Target: MKEMKQRRKKERTWAEAARLVLENYSDAPMTPKQILQVIEAEGLKEMRNGTSPLACLNAMLHSNSRGGDGLFYKLPGRISLFTLK
Starting binder, VH then VL: VH: QVQLQQPGAELVKPGASVKLSCKASGYTFTIEYMNWVKQRPGQGLEWIGNIFPYDGKTNYNEKFKRKATLTVDTSSSTAYMQLSSLTSDDSAVYYCVRMEKSLLKFDYWGQGTLVTVSA VL: DIVMTQAAPSVSVTPGESVSISCRSSKSLVNKYGVTRLYWFLQRPGQSPQLLIYRVSKRFSGVPDRFSGSGSGTAFTLRISRVEAEDVGVYYCLQSLRSTATFGAGTKLELK

Structure prediction before any mutation:
């Protein structure tokens, strides 16, 4: 019971992983595809089988860029580019 | 396939200006940094600055802030560097270099433009 | 204003042997998340520079595994094992911790 309480130390949310990526590129916005490429290459979030990581990340970025209390800012324009607030 | 095309040479007079071009192809030009690097004959590499083509924001090496001006034309996927008030110290090869933002890779280099400043 | 120092302007090595090239920064290159934007390039005679190593130790595509990068903080090393004639040229380190970048002065690799 106690041994099953601890989760692996690499379990991050999509928001936490994206924040780590964007902090390293603070003067340049990134697309969801660019952010995901870093997450995958650096192992910033565990990828589950049978899911679409890009779809999950994209949904989180758009959801978390609405209104005044979101973590991310989506730049205007046709290309979806995101920065930290 | 990514390519950065630069003219081979430019001959210019002291005190004049020159505008060097770097035509990019094979990727989305607006979402990757373009960098410029100087190399005088027989000498090392100096980073001049970069530009993010989407918004035209630039960062410069302080040494080059009054010498170089970086711009882009997104409709032609071309980056430009203007060098002003040319002197013999500006005679060098100038490279354009893409930095792929996802993994911070300076992965593609142009062939370089040899600028010769001659009285 | 981060100064990059490659103390050795040249190194000589016997073909088939190993060599190390050093690079030091005037300030730590580690950000608060442990990411270090330190690069190694090779410029062969008459050619444009080419990327070998990014982020201290990541080998760029197509670079043989006899090239390896290591280091942390302010001290960095490029190791080349089983040196071949095609490895002759000038090796540069570069930092890009913030929005700007700085090259080291270069280290020329020559064969004995």
């Amino acid at each position: 019971m106690k041994e099953m309480k601890q989760r692996r130390k690499k379990e991050r949310t999509w928001a936490e992983a994206a924040r780590l990526v964007l902090e390293n590129y603070s003067d340049a916005p990134m697309t969801p595809k660019q952010i995901l490429q870093v997450i995958e290459a650096e192992g910033l979030k565990e990828m589950r089988n049978g899911t679409s990581p890009l779809a999950c990340l994209n949904a989180m970025l758009h959801s978390n860029s609405r209104g005044g209390d979101g973590l991310f800012y989506k730049l205007p324009g046709r290309i979806s580019l995101f920065t930290l607030k | 396939q990514v390519q950065l095309q630069q003219p081979g040479a430019e001959l210019v007079k002291p005190g004049a200006s020159v505008k060097l071009s770097c035509k990019a192809s094979g990727y989305t030009f607006t979402i990757e940094y373009m960098n410029w690097v100087k190399q005088r004959p027989g000498q090392g590499l100096e980073w001049i600055g970069n530009i993010f083509p989407y918004d035209g924001k630039t960062n410069y090496n302080e040494k080059f802030k009054r010498k170089a001006t970086l711009t882009v034309d997104t409709s032609s996927s071309t980056a430009y560097m203007q060098l002003s008030s040319l002197t013999s110290d500006d005679s060098a090869v100038y490279y354009c270099v893409r930095m792929e933002k996802s993994l911070l890779k300076f992965d593609y280099w142009g062939q370089g433009t040899l600028v010769t400043v001659s009285a | 204003d981060i100064v990059m120092t490659q103390a050795a302007p040249s190194v000589s090595v016997t073909p088939g042997e190993s060599v190390s090239i050093s690079c030091r920064s005037s300030k730590s290159l580690v950000n608060k998340y442990g990411v270090t934007r330190l690069y190694w390039f090779l410029q062969r005679p008459g050619q444009s520079p080419q990327l070998l190593i990014y982020r201290v130790s990541k080998r760029f595509s197509g670079v043989p595994d006899r090239f390896s990068g290591s280091g942390s903080g302010t001290a960095f090393t490029l190791r080349i094992s089983r040196v071949e004639a095609e490895d002759v040229g000038v090796y540069y380190c570069l930092q890009s911790l913030r929005s700007t970048a700085t090259f080291g002065a270069g280290t020329k690799l020559e064969l004995k």

What is the target, and where does the antibody sit? The target is an HTH HARE-type domain-containing protein from Amniota, and the sequence shown may be one domain of it. Every structure and every verdict on binding here is computed; none is a laboratory measurement. Residues are numbered sequentially along each chain.

The site combines helix residues (Leu20, Glu23, Asn24, Gln34, Gln37, Val38, Ala41, Glu42) with loop residues (Arg12, Tyr25 to Thr31, Leu44, Leu75 to Ile79, Leu81). In the starting model, VH covers the 25-31 loop, the helix from Gln34 and the 75-81 loop, while VL reaches Leu20, Glu23, Asn24 and Glu42. Each round tries its swaps on the running best, the strongest predicted design so far.

I only have budget for variants that improve binding. Does VH E100G / VL K58N qualify? Glu100, in CDR-H3, only grazes the target's Gln37, and Lys58, in CDR-L2, only grazes Glu42.

It doesn't; predicted binding falls sharply, and the starting design remains the running best. The model gives no trustworthy placement for either new residue, so there are no contacts to explain the drop. Glycine does make a loop more flexible, which may matter in CDR-H3.

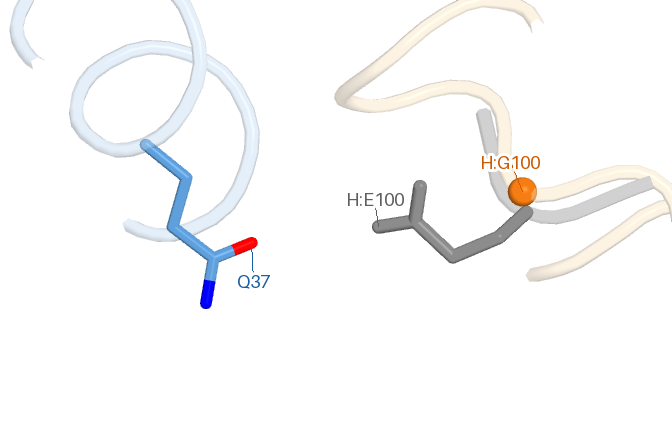
VH E100G beside the target's Gln37, with the old side chain in gray, the new one in orange and the target in blue. In every panel, a dashed line is a polar contact in that particular model; a bond that most other predictions lack is treated as absent in the text.

Which word fits the predicted binding of VH F52M / Y54K: stronger or weaker? Both residues are in CDR-H2. Phe52 packs against Pro29, while Tyr54 packs against Leu75 and Leu81 and its side chain hydrogen-bonds to the backbone of Pro76.

Weaker, by a large margin, so neither swap is kept. Again the predicted pose is too uncertain to read new contacts from. A likely reason is that both swaps remove an aromatic ring from a largely greasy patch, though the round cannot say which loss matters more.

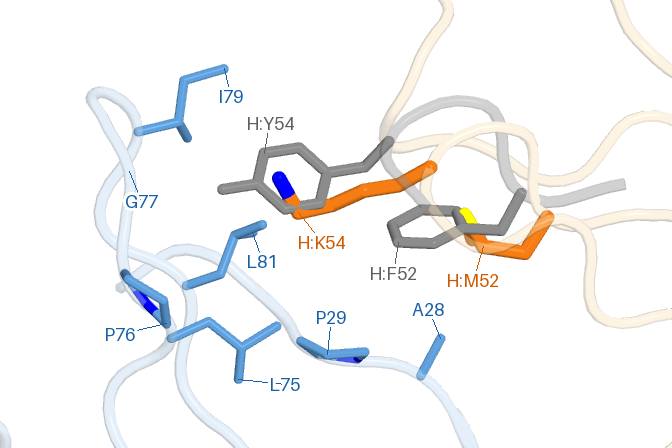
VH F52M and Y54K near the target's Ala28, Pro29, Leu75, Pro76, Gly77, Ile79 and Leu81.

In which direction does VH K101I / VL L97F shift affinity for the target? Lys101, in CDR-H3, hydrogen-bonds through its side chain to the backbone of Pro29. Leu97, in CDR-L3, has no steady contact with the target.

Upward; affinity is predicted to rise, and both swaps join the running best. Ile101 gives up the hydrogen bond and packs against Met30 and Gln34 instead. Phe97 still has no steady contact, and VL Arg37 loses its hydrogen bond to the backbone of Asn24. Greasy isoleucine plausibly suits Met30, but Phe97's share of the gain is unknown.

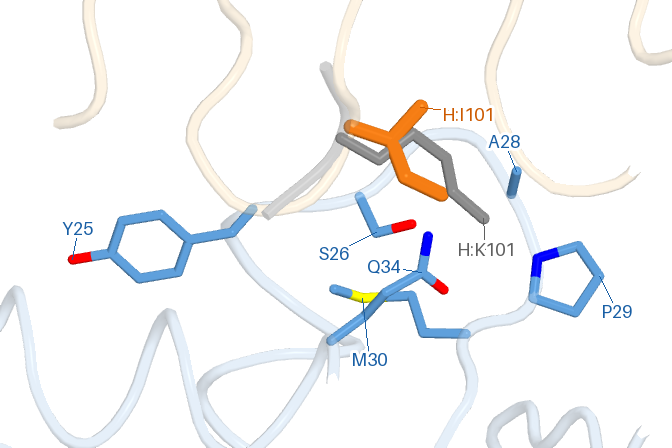
VH K101I near the target's Tyr25, Ser26, Ala28, Pro29, Met30 and Gln34.

Real talk, is VH I31V / I101Q bad news for binding? Ile31, in CDR-H1, packs against Thr31, Gln34, Ile79 and Leu81, and its backbone hydrogen-bonds to Gln34. Ile101 is the residue just carried forward, packing against Met30 and Gln34.

No, good news: binding is predicted to improve, and both swaps are carried forward. Val31 keeps every contact of Ile31. Gln101 keeps the packing and adds side-chain hydrogen bonds to Gln34 and to the backbone of Pro29. VH Leu103 and Leu104 lose their packing on Ala41 and Tyr25. Glutamine's polar end probably helps by hydrogen bonding where isoleucine cannot, though I31V came along with it.

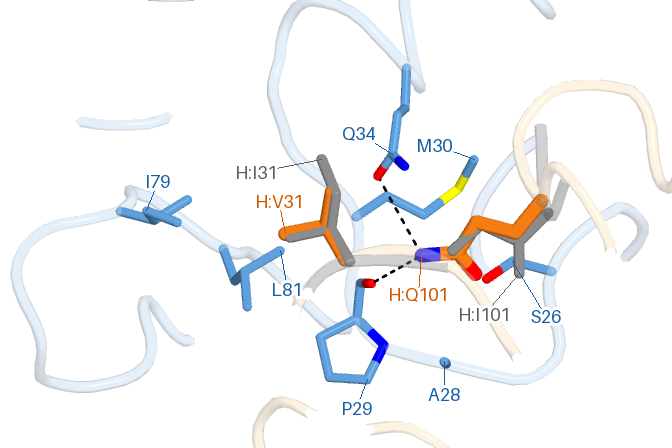
VH I31V and I101Q near the target's Ser26, Ala28, Pro29, Met30, Gln34, Ile79 and Leu81.

After VH Y33W / VL R37E, does the binder hold the target more or less avidly? VH Tyr33, in CDR-H1, packs against Asp27 and Ala28 and hydrogen-bonds to the backbone of Asp27. VL Arg37, in CDR-L1, now forms a salt bridge with Asp27.

Apparently neither; predicted binding is about the same, and the running best stands. Trp33 keeps only the packing on Ala28, Glu37 has no steady contact, and VL Tyr33 loses its packing on Leu20. Glutamate cannot pair with Asp27, since both are negative, yet the lost contacts do not show up in the prediction.

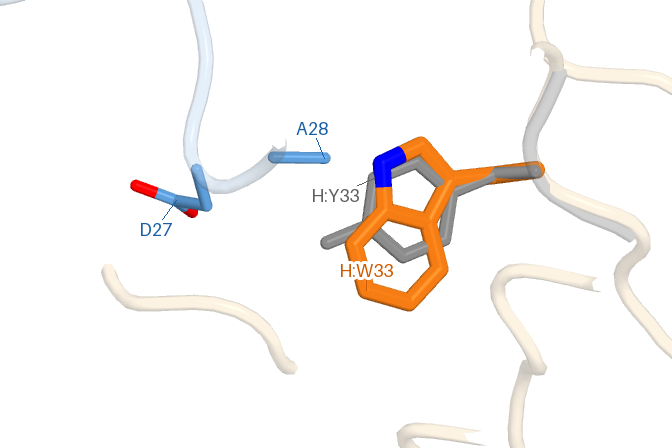
VH Y33W near the target's Asp27 and Ala28.

I hope you don't mind my asking, but does VH Y33E / VL V35N reduce how well the binder holds onto the target? VH Tyr33 makes the Asp27 and Ala28 contacts just described. VL Val35, in CDR-L1, packs against Tyr25.

Yes, the predicted hold is much reduced, and the running best is unchanged. Glu33 sits close to Asp27 with the same charge. Asn35 still packs against Tyr25 and hydrogen-bonds to the backbone of Asn24, and VH Leu104 regains Tyr25, but Gln101 loses both of its hydrogen bonds. Like charges tend to repel, but this pairing cannot show whether that drives the drop.

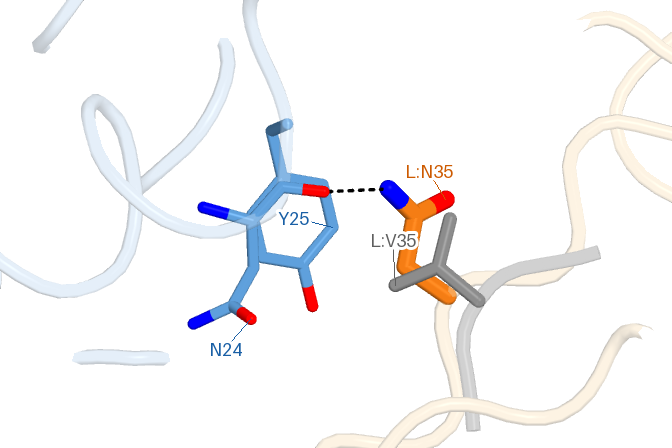
VL V35N near the target's Asn24 and Tyr25.

With a budget only for improvements, does VH V31T / S102P qualify? Val31 packs against Thr31, Gln34, Ile79 and Leu81, with a backbone hydrogen bond to Gln34. Ser102, in CDR-H3, packs against Gln34 and Gln37 and hydrogen-bonds to Gln37.

It doesn't; binding is predicted to drop steeply, and both swaps are dropped. Thr31 keeps only Ile79. Pro102 packs more widely, on Met30, Gln34, Gln37 and Val38, but loses the hydrogen bond to Gln37. Glu32 and Gln101 also lose theirs to Gln34, while Tyr54 gains packing on Ile79. Proline's side chain cannot hydrogen-bond, which likely counts against it beside two glutamines.

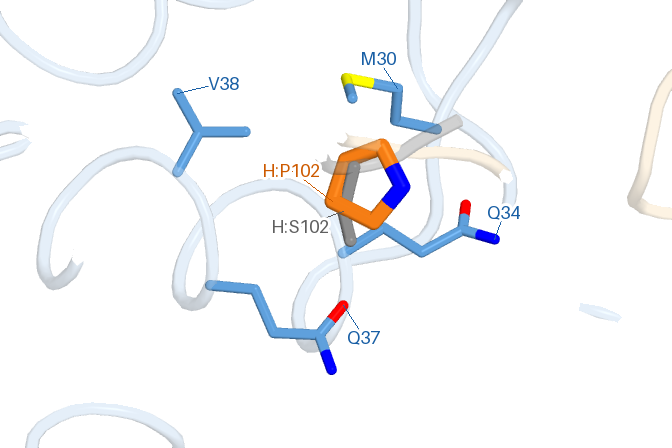
VH S102P near the target's Met30, Gln34, Gln37 and Val38.

Pick the word for VH S102T / VL S99M: stronger or weaker? Ser102 makes the glutamine contacts described above, and VL Ser99, in CDR-L3, just grazes Asp27.

Weaker, according to the prediction, and the running best keeps both serines. Thr102 packs against Gln34, Gln37 and Val38 but no longer hydrogen-bonds to Gln37. Met99 packs against Asp27. The lost hydrogen bond is a plausible cause, and greasy methionine is a poor chemical match for a charged aspartate; the two effects cannot be separated.

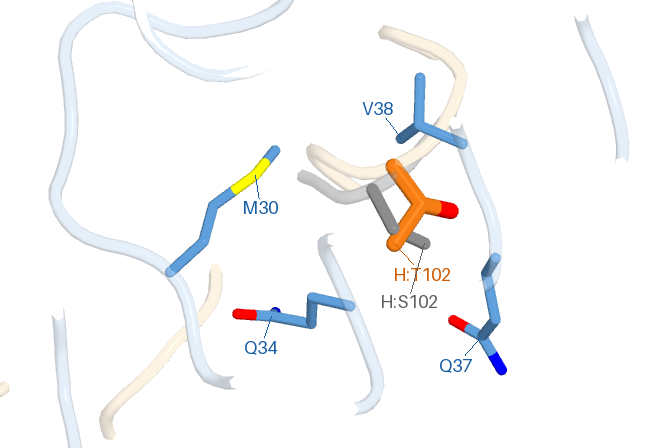
VH S102T near the target's Met30, Gln34, Gln37 and Val38.

Predict the direction: where does VH T28G / VL R37V take affinity? Thr28, in CDR-H1, lies at the edge of Ile79 with little contact. VL Arg37 forms the salt bridge with Asp27.

Downward; affinity is predicted to drop, and the swaps are set aside. Neither Gly28 nor Val37 has a steady contact, and VH Val31 loses its packing on Ile79. Uncharged valine cannot replace the salt bridge, which may contribute, although R37E lost the same bridge in a round that came out level.

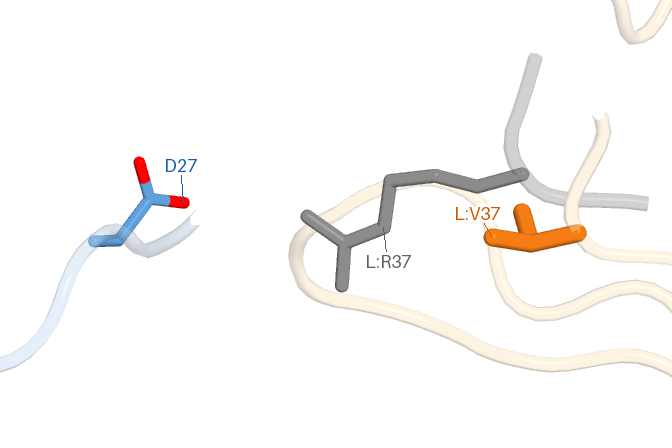
VL R37V near the target's Asp27.

Real talk, is VH S102R / VL R37Y bad news? It changes two residues already met: Ser102, against Gln34 and Gln37, and VL Arg37, paired with Asp27.

Yes, predicted binding suffers badly, and the running best does not move. Arg102 keeps the packing and the hydrogen bond to Gln37, and Leu103 gains packing on Glu42. Tyr37 trades the salt bridge for a hydrogen bond to the backbone of Asn24. These contacts do not account for so large a fall; arginine's much greater size at position 102 is one possible reason.

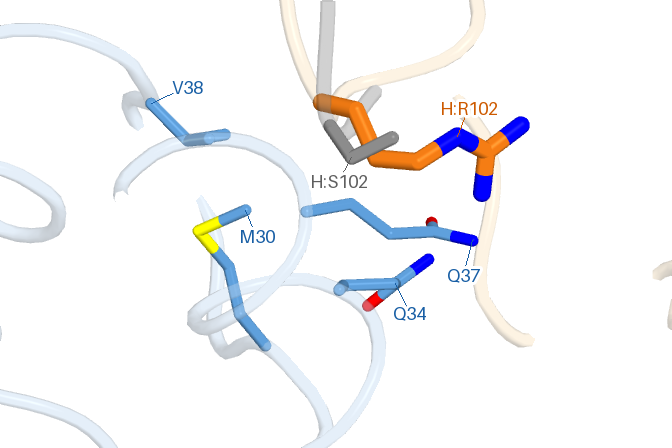
VH S102R near the target's Met30, Gln34, Gln37 and Val38.

After VH M99F / VL V30E, is the binding more avid or less? Met99, in CDR-H3, has only slight contact with Asp27, and Val30, in CDR-L1, has no steady contact.

More avid, the prediction says, and both swaps enter the running best. Neither Phe99 nor Glu30 makes a steady contact of its own. The one listed gain is VH Leu104, which packs against Tyr25 again. That may help, but the contacts do not reveal how either swap brings it about.

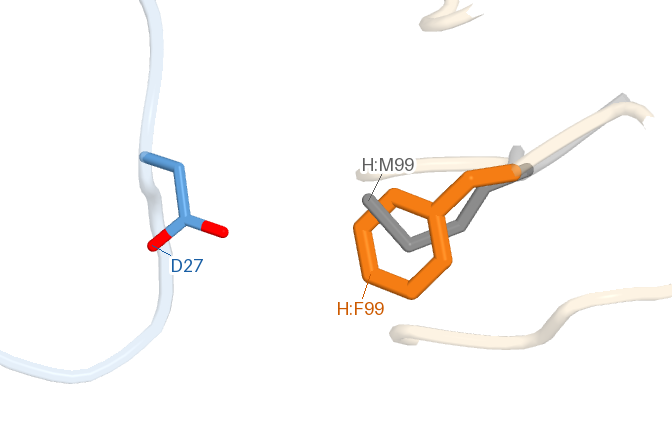
VH M99F near the target's Asp27.

Would it be rude to ask whether VL Y33F / A101L loosens the binder's hold? VL Tyr33, in CDR-L1, packs against Leu20, Asn24, Tyr25 and Leu44 and hydrogen-bonds to Arg12. Ala101, in CDR-L3, has no steady contact.

Not at all, and no: the predicted hold is about unchanged, so the running best stays. Phe33 keeps all the packing and loses the hydrogen bond to Arg12. Leu101 remains without steady contact, and VL Ser99 loses its packing on Asp27. Phenylalanine keeps the aromatic ring, which probably explains why so little changes.

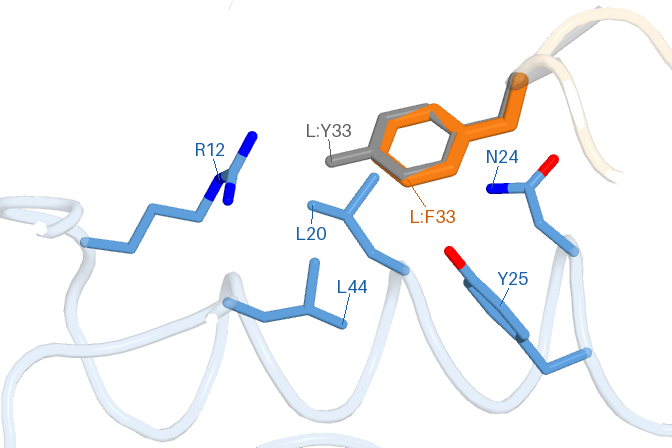
VL Y33F near the target's Arg12, Leu20, Asn24, Tyr25 and Leu44.

Does VH F52L / VL N31R earn a place in a budget reserved for better binders? Phe52 now packs against Ala28 and Pro29. VL Asn31, in CDR-L1, hydrogen-bonds through its side chain to the backbone of Asn24.

It doesn't; predicted binding goes down heavily, and neither swap is retained. Leu52 keeps Ala28 but loses Pro29, and Arg31 has only a glancing contact with Asn24. Nearby, Gln101 loses its packing and hydrogen bond with Gln34, and Ser102 loses its hydrogen bond to the backbone of Gln34. Leucine is smaller than phenylalanine and has no ring, a likely handicap, but N31R may share the blame.

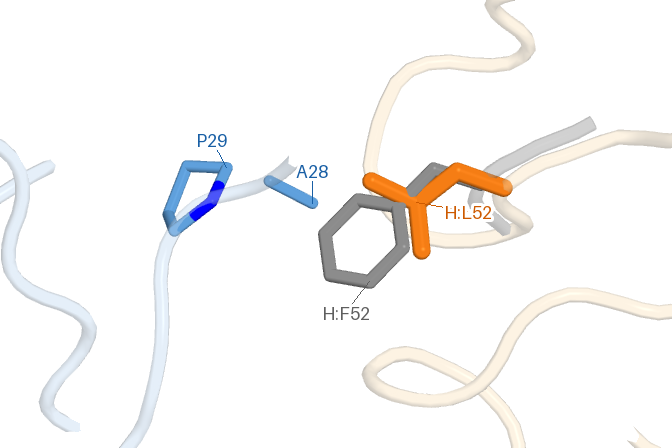
VH F52L near the target's Ala28 and Pro29.

Stronger or weaker: which describes VH T30L / S102T? Thr30, in CDR-H1, makes slight contact with Ile79. Ser102 now hydrogen-bonds to both Gln37 and the backbone of Gln34, and packs against both residues.

Weaker, by prediction, and the running best is kept. Leu30 does gain packing on Ile79. Thr102 packs against Gln34 and Val38 but loses both hydrogen bonds, Gln101 lets go of Gln34, and VL Tyr33 loses Tyr25. Threonine is bulkier than serine, which may be what disturbs this polar spot; S102T has now appeared in two losing pairs.

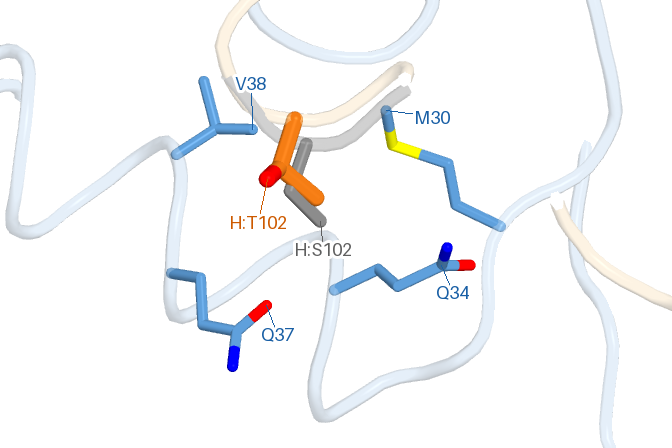
VH S102T, here tried with T30L, near the target's Met30, Gln34, Gln37 and Val38.

Which way does VH L104F / VL R37D push affinity? Leu104, in CDR-H3, packs against Tyr25, and VL Arg37 holds its salt bridge to Asp27.

Downward, and far; the predicted loss is large and the running best stands. Phe104 keeps Tyr25 and adds Val38, while Asp37 has no steady contact. VL Arg98 picks up a salt bridge with Asp27, but VH Tyr33 loses its contacts there and Ser102 loses the backbone of Gln34. Putting a negative charge where a positive one paired with Asp27 is a plausible part of the cost, with L104F's part unresolved.

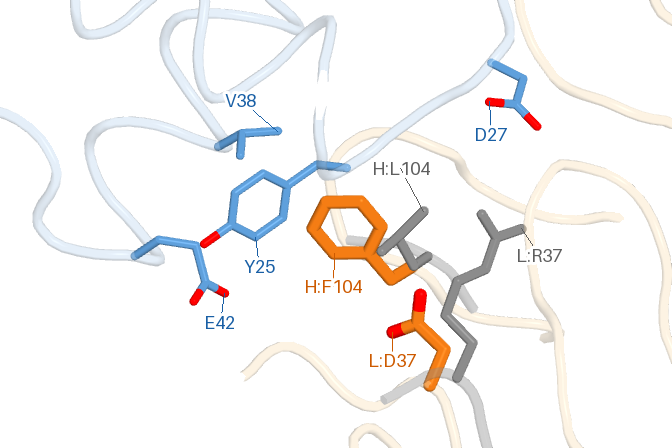
VH L104F and VL R37D near the target's Tyr25, Asp27, Val38 and Glu42.

Real talk, does VH Y33E / VL Y33F spell trouble? VH Tyr33 contacts Asp27 and Ala28, and VL Tyr33 packs against Leu20, Asn24, Tyr25 and Leu44 while hydrogen-bonding to Arg12.

No, it's neutral news: predicted binding is about level, and the running best remains. Glu33 again sits near like-charged Asp27, and Phe33 again keeps its packing without the Arg12 bond. VH Val31 gains Thr31, but Ser102 loses the backbone of Gln34, VL Lys32 loses a salt bridge with Glu23, and Ser99 loses Asp27. The contacts do not explain the even result, which cautions against blaming Y33E alone for the earlier steep drop.

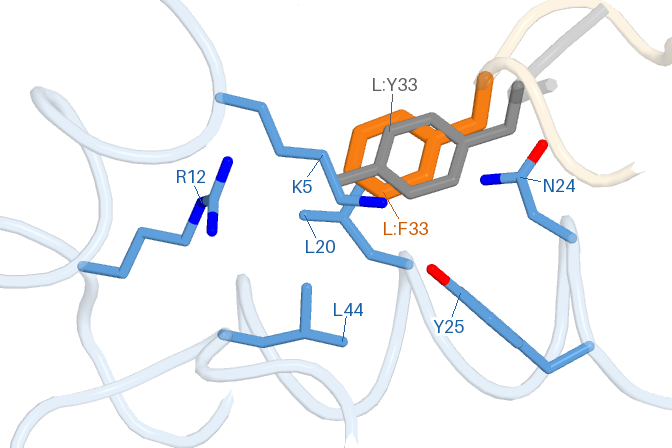
VL Y33F, here tried with VH Y33E, near the target's Lys5, Arg12, Leu20, Asn24, Tyr25 and Leu44.

Once VH Y54W / VL Y33R is made, does the binder grip more avidly or less? VH Tyr54 packs against Leu75 and Leu81 and hydrogen-bonds to the backbone of Pro76. VL Tyr33 has the packing and Arg12 bond described above.

Neither, it seems; predicted binding looks about equal, and the swaps are not adopted. Trp54 packs against Leu75, Pro76 and Leu81 without the hydrogen bond. Arg33 keeps Leu20 and Asn24, loses Tyr25 and Leu44, and sits near like-charged Arg12. Tryptophan's large aromatic ring may make up for the missing bond, though the pair hides any opposing effects.

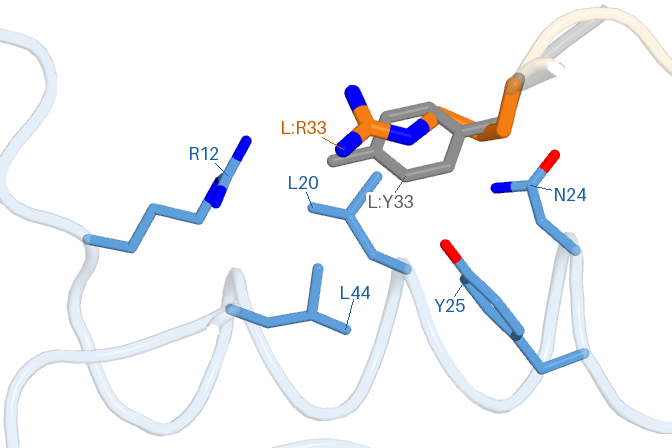
VL Y33R near the target's Arg12, Leu20, Asn24, Tyr25 and Leu44.

Which design finishes as the overall best? It is the one set by M99F / V30E, and it is predicted to bind far better than the start. It differs by I31V, M99F and K101Q in VH, and by V30E and L97F in VL.

Final binder, VH then VL: VH: QVQLQQPGAELVKPGASVKLSCKASGYTFTVEYMNWVKQRPGQGLEWIGNIFPYDGKTNYNEKFKRKATLTVDTSSSTAYMQLSSLTSDDSAVYYCVRFEQSLLKFDYWGQGTLVTVSA VL: DIVMTQAAPSVSVTPGESVSISCRSSKSLENKYGVTRLYWFLQRPGQSPQLLIYRVSKRFSGVPDRFSGSGSGTAFTLRISRVEAEDVGVYYCLQSFRSTATFGAGTKLELK

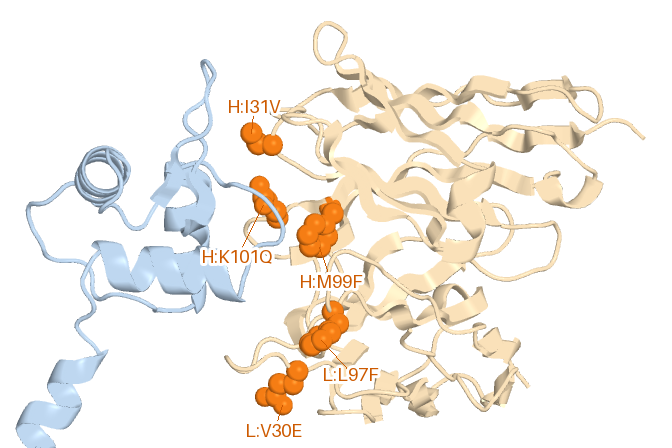
The whole final complex, with the target in pale blue, the binder in pale orange and the side chains that differ from the start as orange spheres.

So what does this target want from a binder? On the heavy chain, the predictions favor an aromatic residue at 54, against Leu75 and Leu81: tryptophan holds level there, while lysine appears in a steep loss. They also favor phenylalanine at 52, against Ala28 and Pro29, since methionine and leucine both appear in steep losses. At 101, glutamine both packs and hydrogen-bonds around Pro29, Met30 and Gln34. At 102, small, polar serine suits Gln34 and Gln37; proline, threonine and arginine all come out behind, though always with a partner swap. Valine at 31 fits beside Ile79 and Leu81.

And on the light chain? An aromatic residue at 33 packs well around Leu20 and Tyr25, and its hydroxyl looks dispensable. Asn31 reaches the backbone of Asn24, while Lys32 and Arg55 pair with Glu23 and Glu42. Arginine at 37 pairs with Asp27, and no replacement improves on it, although glutamate came out level in one pair.

What is best avoided? The predictions advise against losing the rings in CDR-H2 and against bulk or proline at VH 102. Negative charge near Asp27 is a risk rather than a rule, as results there are mixed. Phe99, Glu30 and Phe97 came in with winning pairs yet touch nothing steadily, so their value remains unexplained.